Scientist: A single histidine stands among the small and greasy side chains of this helical site, on a DUF86 domain-containing protein from Methanobacteriaceae.

The target sequence is MREITSHGKDEFLDNPHLLAAAKYELIVAIEAAISICNHINAKIGGKTPETYSDCFLLLVHNKIIRHDLGDRLADMARFRNLLVHVYSKVDDERVYQIIMQNFSDLEELTKEVGLY

The starting design, a 69-residue minibinder, is MWRVEMRRNGNFREARADRRSAILVFIKRVAEAIEDPEGEVTVELYDDRDELIFSFHFDGDEDRFTYYR

Here is the predicted structure of the unmutated complex.
């Protein structure tokens, strides 16, 4: 798979196939992170989170991930709800910005989980 | 290029991508293993120097996440 973000912002925004693929991959990545989060919370015998964003806050409470990371991941889960329910109203520039911002948060999640 | 390898039920899958895309693929493959609890699965993330960074092993019941600093 070629790097979705390997080119400049204008090339990304002018290509409807890259844009659609990026939106889809972001939704899938956030859902995958939520699945991992739910799995870890279940494995440690913790509470079942009431919302997707609460899942990451439970990881913070149990000292699996640091507080600032948990807050950012919870925000990402809320943004996923926006993408899914109001897809046509999401600003494409904001999607690009969130892709660039949130990749590092997902990497940090895998590191902190892998160290627990 | 970074690399994700996945081994499941005698099948091998490989994806090569930039760092950010490879991390997303890794997360997606791990979630697949967790959500489909059949058989043994290994998912591995390698950096652009072929160093193993992160692995997940799931035997259908128990799993292990490892970060290889």
């Amino acid at each position: 798979m070629r790097e979705i973000t390997s080119h400049g912002k204008d090339e990304f925004l002018d290509n409807p196939h890259l844009l659609a693929a990026a939106k889809y991959e972001l939704i899938v990545a956030i859902e995958a992170a939520i699945s991992i989060c739910n799995h870890i919370n279940a494995k440690i015998g913790g509470k079942t989170p009431e919302t997707y964003s609460d899942c990451f806050l439970l990881l913070v409470h149990n000292k699996i991930i640091r507080h600032d990371l948990g807050d950012r991941l919870a925000d990402m889960a809320r943004f996923r709800n926006l993408l899914v329910h109001v897809y046509s109203k999401v600003d494409d520039e904001r999607v690009y910005q969130i892709i660039m911002q949130n990749f590092s948060d997902l990497e940090e999640l895998t590191k902190e989980v892998g160290l627990y | 290029m970074w690399r994700v390898e996945m081994r499941r039920n005698g099948n091998f899958r490989e994806a090569r991508a930039d760092r950010r895309s490879a991390i997303l693929v890794f997360i997606k493959r791990v979630a697949e293993a967790i959500e489909d609890p059949e058989g043994e699965v290994t998912v591995e993330l390698y950096d652009d120097r072929d160093e193993l960074i992160f692995s997940f092993h799931f035997d259908g019941d128990e799993d292990r996440f490892t970060y290889y600093r």

How do they meet?

Colleague: The binder's first helix lies across target Ala32, Ile36, Phe103 and Leu106. Its last strand runs from that histidine, target His39, to Gly114 and Leu115. Every structure and binding verdict here is computed, not measured.

Scientist: What does L24M do, in the binder's first helix?

Colleague: It is about as likely to bind as the start, by the model, so the baseline stays. Leu24 rests on target Phe103, while methionine reaches Glu25 instead, apparently an even exchange.

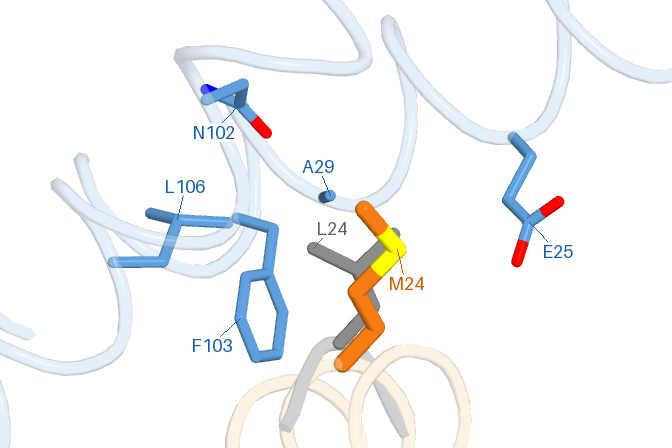
L24M near target Glu25 and Phe103, with the old side chain gray, the new one orange and target residues blue. In every panel, a dashed line is a polar contact in that particular model; a bond that most other predictions lack is treated as absent in the text.

Scientist: And Y67Q, on the last strand?

Colleague: That is expected to be a far weaker binder. Tyr67 covers target Lys111, Gly114 and Leu115 and makes a backbone hydrogen bond with Gly114. Glutamine loses Leu115 and that bond, and binder Phe65 leaves target Ile36. The broad ring probably holds the strand in place.

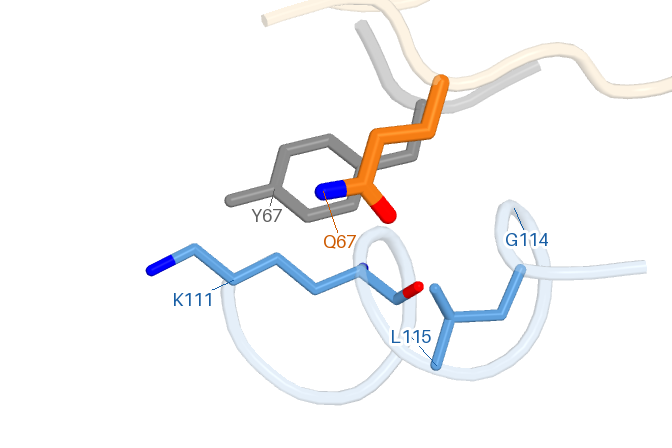
Y67Q beside target Lys111, Gly114 and Leu115.

Scientist: What about L24T?

Colleague: The model makes it more likely to bind, and it becomes the baseline. Threonine only grazes target Ala29, Phe103 and Leu106, but binder Ile23 gains target Leu106 and binder Ile27 gains target Ile36. A side chain shorter than leucine or methionine may let the helix settle closer.

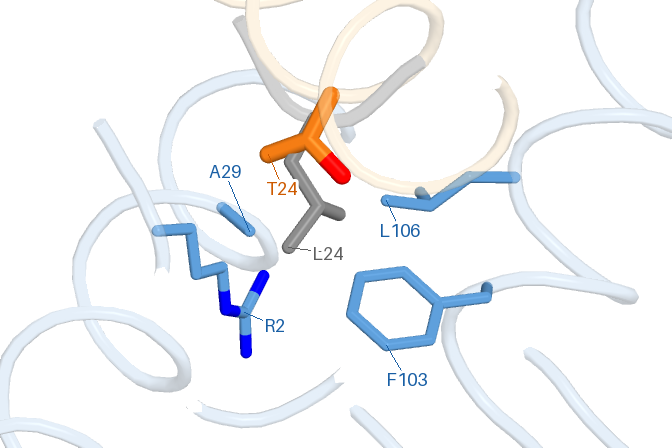
L24T with target Ala29, Phe103 and Leu106.

Scientist: Next door, how does I23F fare?

Colleague: A weaker binder is expected, so we keep the baseline. The ring adds target Phe103 and Thr110 to isoleucine's partners, Leu106 and Glu107. However, binder Phe26 loses Thr110, Ile27 swaps Leu106 for Ala29, and Lys28 loses its salt bridge to target Glu25. More contact at one position need not improve the whole interface.

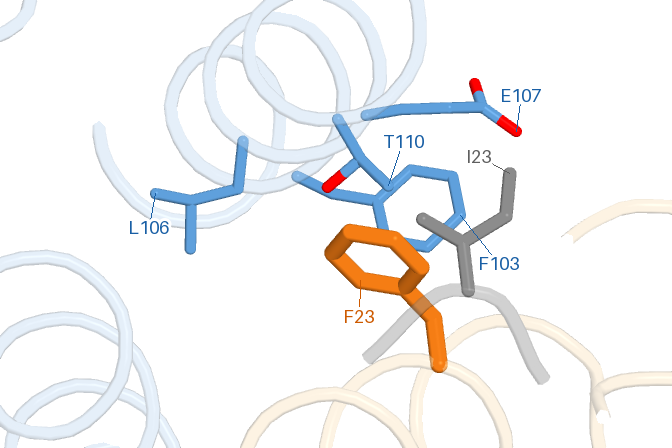
I23F among target Phe103, Leu106, Glu107 and Thr110.

Scientist: And F54H, on the fourth strand?

Colleague: It is less likely to bind, by the model. Histidine keeps phenylalanine's packing against target Thr110 and Lys111 and adds a hydrogen bond to Thr110. That bond may not repay the cost of taking a polar ring out of water.

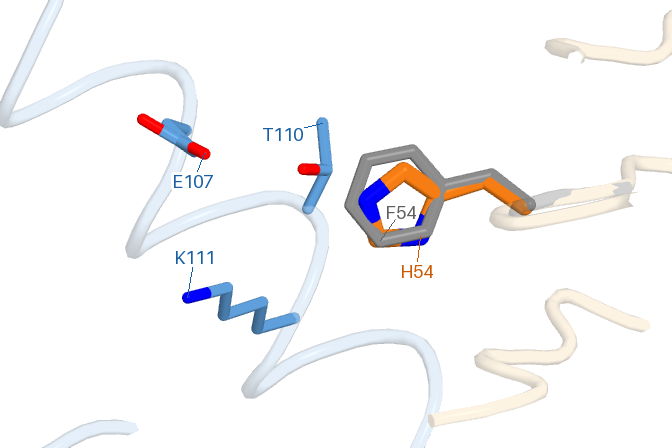
F54H facing target Thr110 and Lys111.

Scientist: What happens with R20E/I27M/F54S?

Colleague: This too is expected to be a weaker binder. Glu20 still leans on target Phe103, and Met27 trades Ala32 for Thr110. Ser54 only brushes Thr110, where phenylalanine covered it and Lys111, and the salt bridge from binder Lys28 goes. Losing the ring is a plausible cause, but the trial cannot separate the mutations.

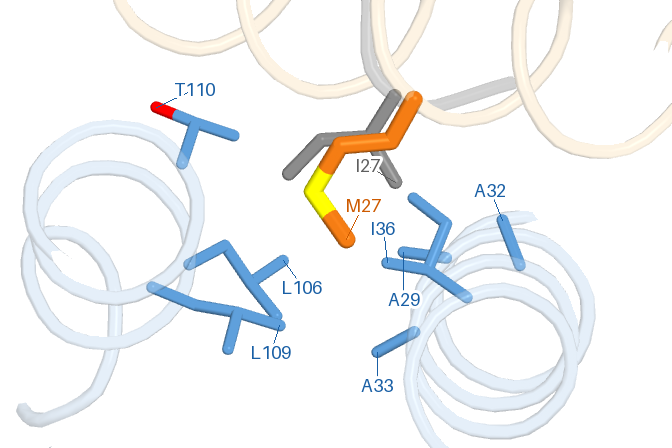
I27M near target Ala32, Ile36, Leu106 and Thr110.

Scientist: How about I34T, at the end of the helix?

Colleague: Binding is less likely, by the model. Ile34 touches target Ile36 and His39, whereas threonine keeps only His39, and binder Asp63 stops packing against that histidine. A hydroxyl may suit this greasy spot poorly.

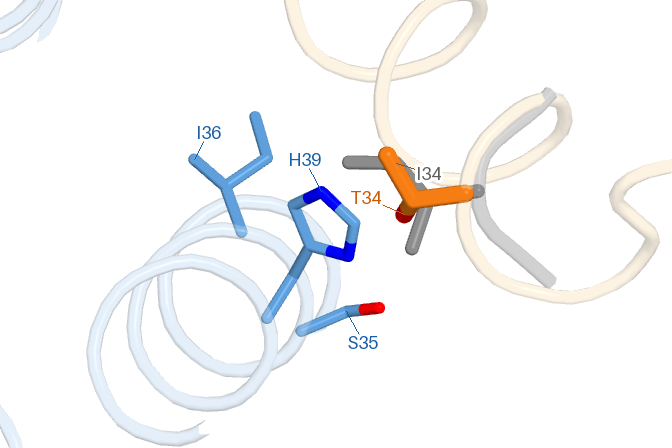
I34T beside target Ile36 and His39.

Scientist: And R20Y/F54W/F65S?

Colleague: It is far less likely to bind, by the model, which finds no reliable placement. In the baseline, Arg20 meets target Phe103, Phe54 meets Thr110 and Lys111, and Phe65 covers Ile36, Ile40 and Val113. Serine could hardly cover that hydrophobic patch, though either new ring might also interfere.

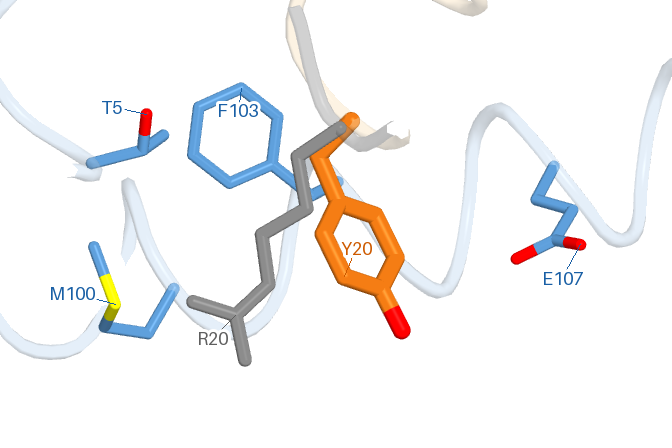
R20Y laid onto the earlier pose, near target Met100, Phe103 and Glu107.

Scientist: What of S21M/I27F/Y67Q?

Colleague: Expect a far weaker binder, again with no trustworthy pose. Ser21 had a hydrogen bond to the backbone of target Arg2, and Ile27 sat against Ala32, Ile36 and Leu106, where a ring might be cramped. Y67Q was already costly alone, so the other mutations cannot be judged.

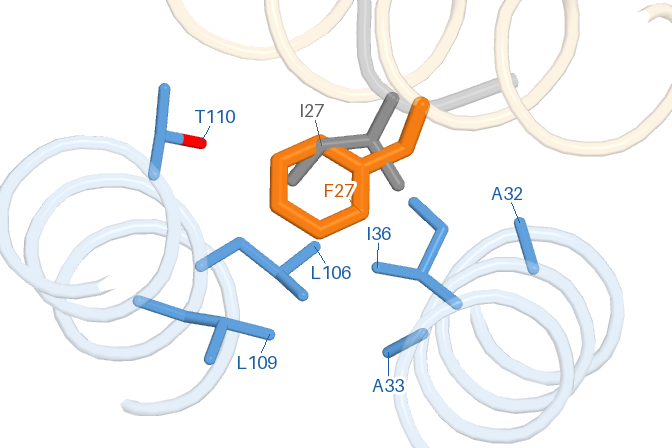
I27F among target Ala32, Ile36 and Leu106.

Scientist: Back in the helix, what does F26K do?

Colleague: The model rates it far less likely to bind. Packing against target Thr110 becomes a hydrogen bond, and the binder shifts. Despite new contacts elsewhere, its Ile23 loses target Leu106, Phe54 loses Lys111, and Asp63 loses a hydrogen bond to Lys43. Phenylalanine's bulk probably helps seat the helix.

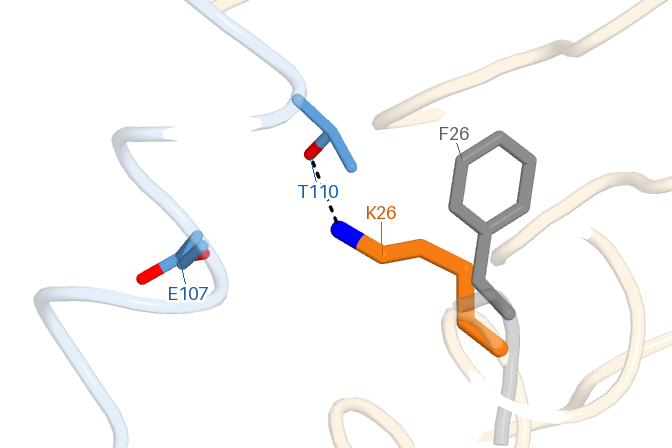
F26K near target Glu107 and Thr110.

Scientist: And R19Q/A31M/I34E?

Colleague: That variant is expected to be a much weaker binder and cannot be placed with confidence. Glutamine removes the charge behind Arg19's salt bridge to target Glu107. Methionine adds bulk where Ala31 meets target Ala32, and glutamate brings charge toward Ile36 and His39. Any of these could contribute.

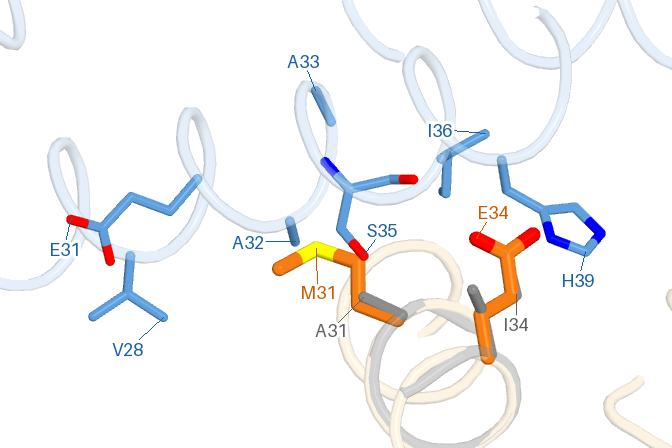
A31M and I34E laid onto the earlier pose, near target Ala32, Ile36 and His39.

Scientist: How does S21L/I34V/P37G do?

Colleague: By the model, it is less likely to bind. Leu21 exchanges the hydrogen bond to target Arg2 for packing on Phe103, and Val34 keeps His39 but loses Ile36. Neither proline nor glycine at loop position 37 has a steady partner. Binder Ile23 also loses target Leu106, but no single cause stands out.

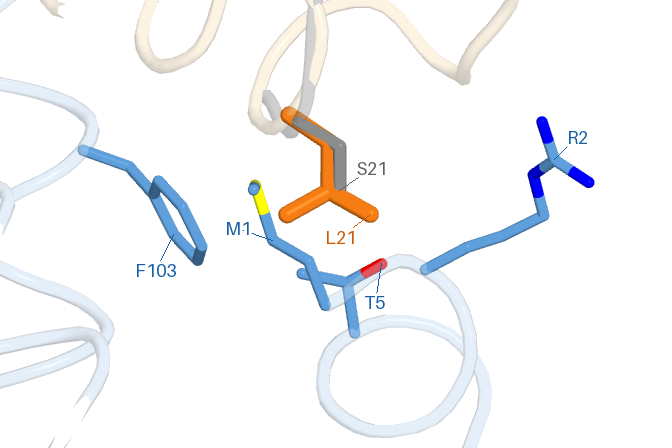
S21L near target Arg2 and Phe103.

Scientist: And S21G/I23Y/T24L?

Colleague: A far weaker binder is expected. Gly21 gives up the bond to target Arg2, Tyr23 swaps Leu106 for Phe103, and Leu24 only skims Ala29 and Leu106. Binder Tyr67 also loses its backbone bond to target Gly114. The trial undoes the helpful L24T, and glycine may loosen the helix, but their shares are unknown.

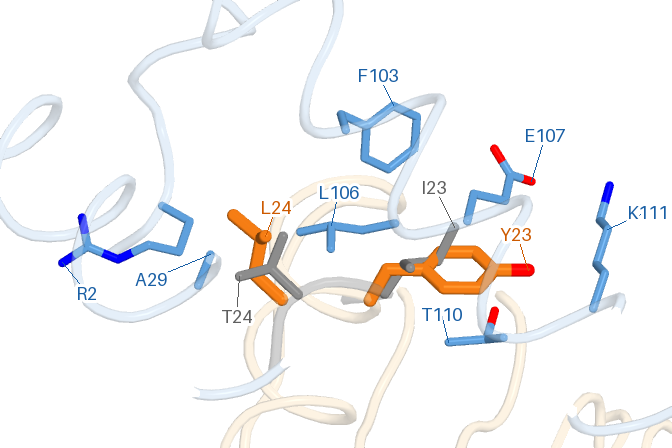
I23Y and T24L near target Ala29, Phe103, Leu106 and Glu107.

Scientist: What about I23F/V30T/I34V?

Colleague: It is expected to be a stronger binder, and all three mutations enter the baseline. Phe23 adds target Thr110 to Leu106 and Glu107, Thr30 keeps valine's contact with Ile36, and Val34 holds only His39. Binder Ser21 now hydrogen-bonds to target Glu25, and Thr24 settles against Glu25 and Val28.

The neighbouring contacts lost with I23F alone are lost here too, so they cannot fully explain that earlier setback. The combination may seat the helix differently, but no one mutation can take the credit.

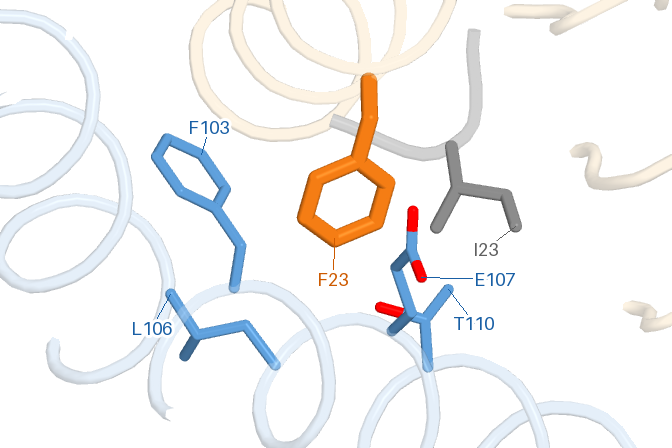
I23F with target Phe103, Leu106, Glu107 and Thr110.

Scientist: On the last strand, what does T66G do?

Colleague: It makes binding far less likely, by the model, and the binder takes a different pose. Thr66 only grazes target Gly114, and glycine has no steady contact. Threonine favors strands while glycine is flexible, so the cost may lie in the binder's own structure.

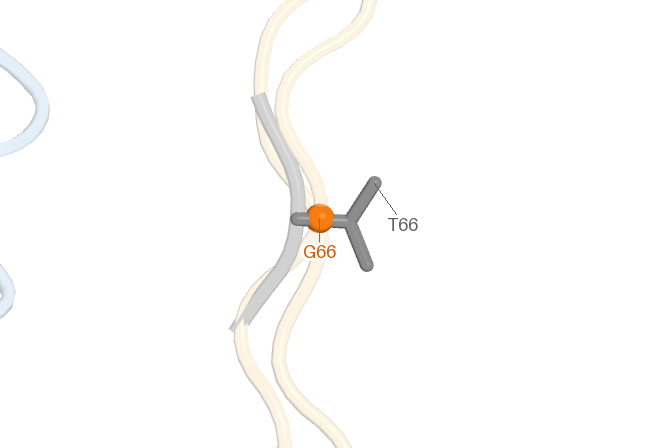
T66G, with the old binder laid onto the new pose and no target residue close enough to draw.

Scientist: And E62T, in the loop before that strand?

Colleague: It is expected to be a far weaker binder, with no dependable pose. Glu62 has no lasting contact with the target, so the contacts don't explain this.

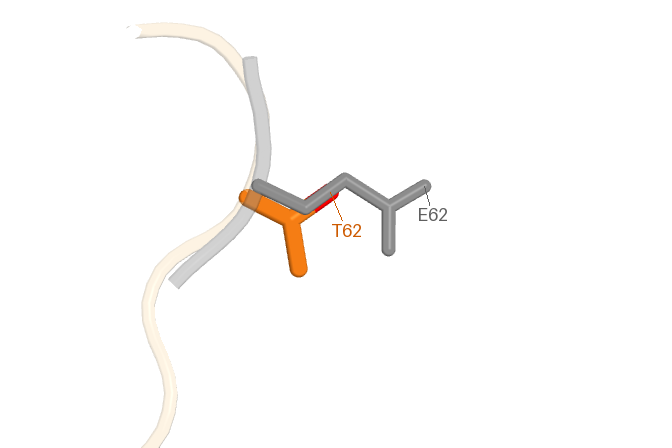
E62T laid onto the earlier pose, with no target residue close enough to draw.

Scientist: What does I27L change?

Colleague: It is expected to be an equally strong binder, and the baseline keeps isoleucine. Ile27 touches target Ala29, Ala32, Ala33 and Ile36. Leucine keeps only Ala29, which binder Thr24 now also reaches. Similar size and greasiness may matter more here than the exact contacts.

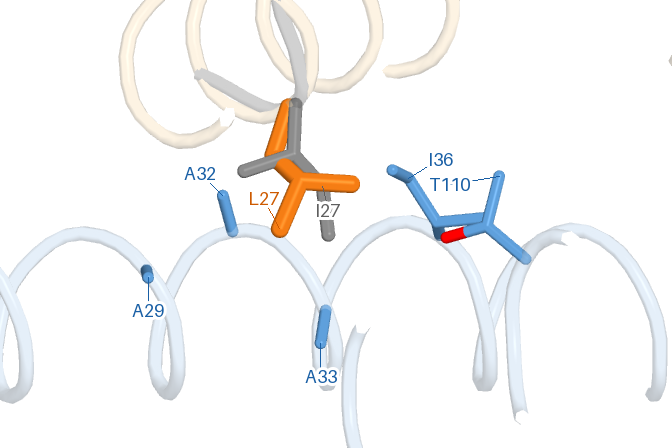
I27L beside target Ala29, Ala32, Ala33 and Ile36.

Scientist: And S21L/D61K/T66G?

Colleague: It is far less likely to bind, by the model, and the pose shifts. Leu21 loses serine's hydrogen bond to target Glu25, while Lys61, like the aspartate before it, and Gly66 have no steady partners. Binder Thr24 leaves target Glu25 and Val28, and Tyr67 loses its bond to Gly114. T66G was damaging alone and could account for much of this.

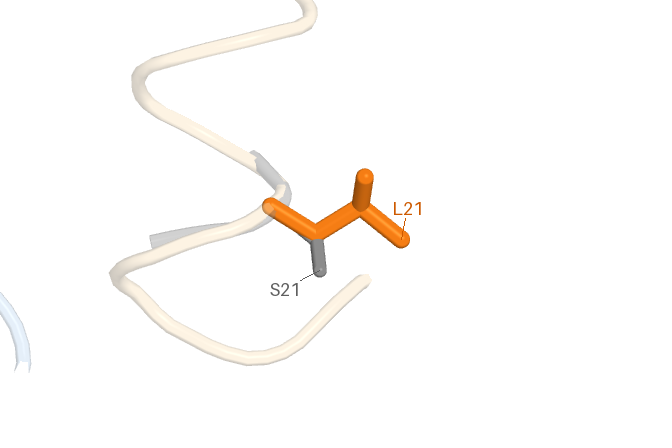
S21L, with the old binder laid onto the new pose and no target residue close enough to draw.

Scientist: Which design comes out best overall?

Colleague: The one carrying I23F/L24T/V30T/I34V. It is expected to be a far stronger binder than the start, and its interface is predicted with confidence.

Its sequence is MWRVEMRRNGNFREARADRRSAFTVFIKRTAEAVEDPEGEVTVELYDDRDELIFSFHFDGDEDRFTYYR

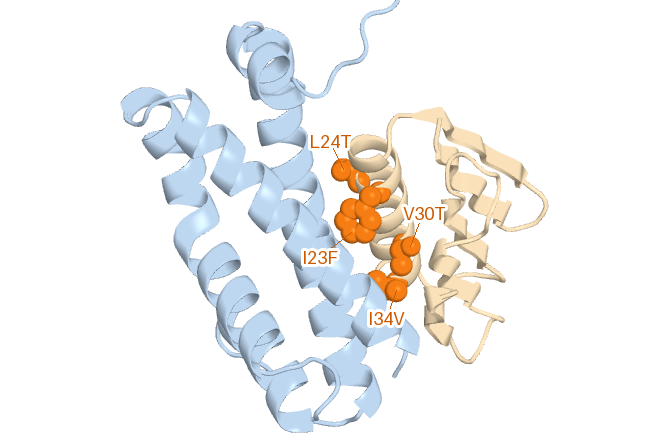
The final complex, with the target pale blue, the binder pale orange and side chains that differ from the start as orange spheres.

Scientist: So what does this target want from a binder?

Colleague: The predictions favor a helix with compact side chains against the target's alanine-rich stretch: threonine at 24, isoleucine or leucine at 27, and Ala31 as in the start. Binder Phe23, over target Leu106 and Thr110, is favored in company with Thr30 and Val34 but not alone.

On the strands, they favor aromatic cover: Phe54 over target Thr110 and Lys111, Phe65 over Ile36, Ile40 and Val113, and Tyr67 along Gly114 and Leu115. Polar contacts ring the modelled interface, with binder Arg19 meeting target Glu107, Arg20 and Ser21 meeting Glu25, Glu35 meeting Ser35, and Asp63 meeting His39 and Lys43.

They argue against polar replacements at binder positions 26, 54 and 67, even where a hydrogen bond is gained, and against threonine at 34. They also favor keeping Glu62 and Thr66, although these make little or no contact with the target.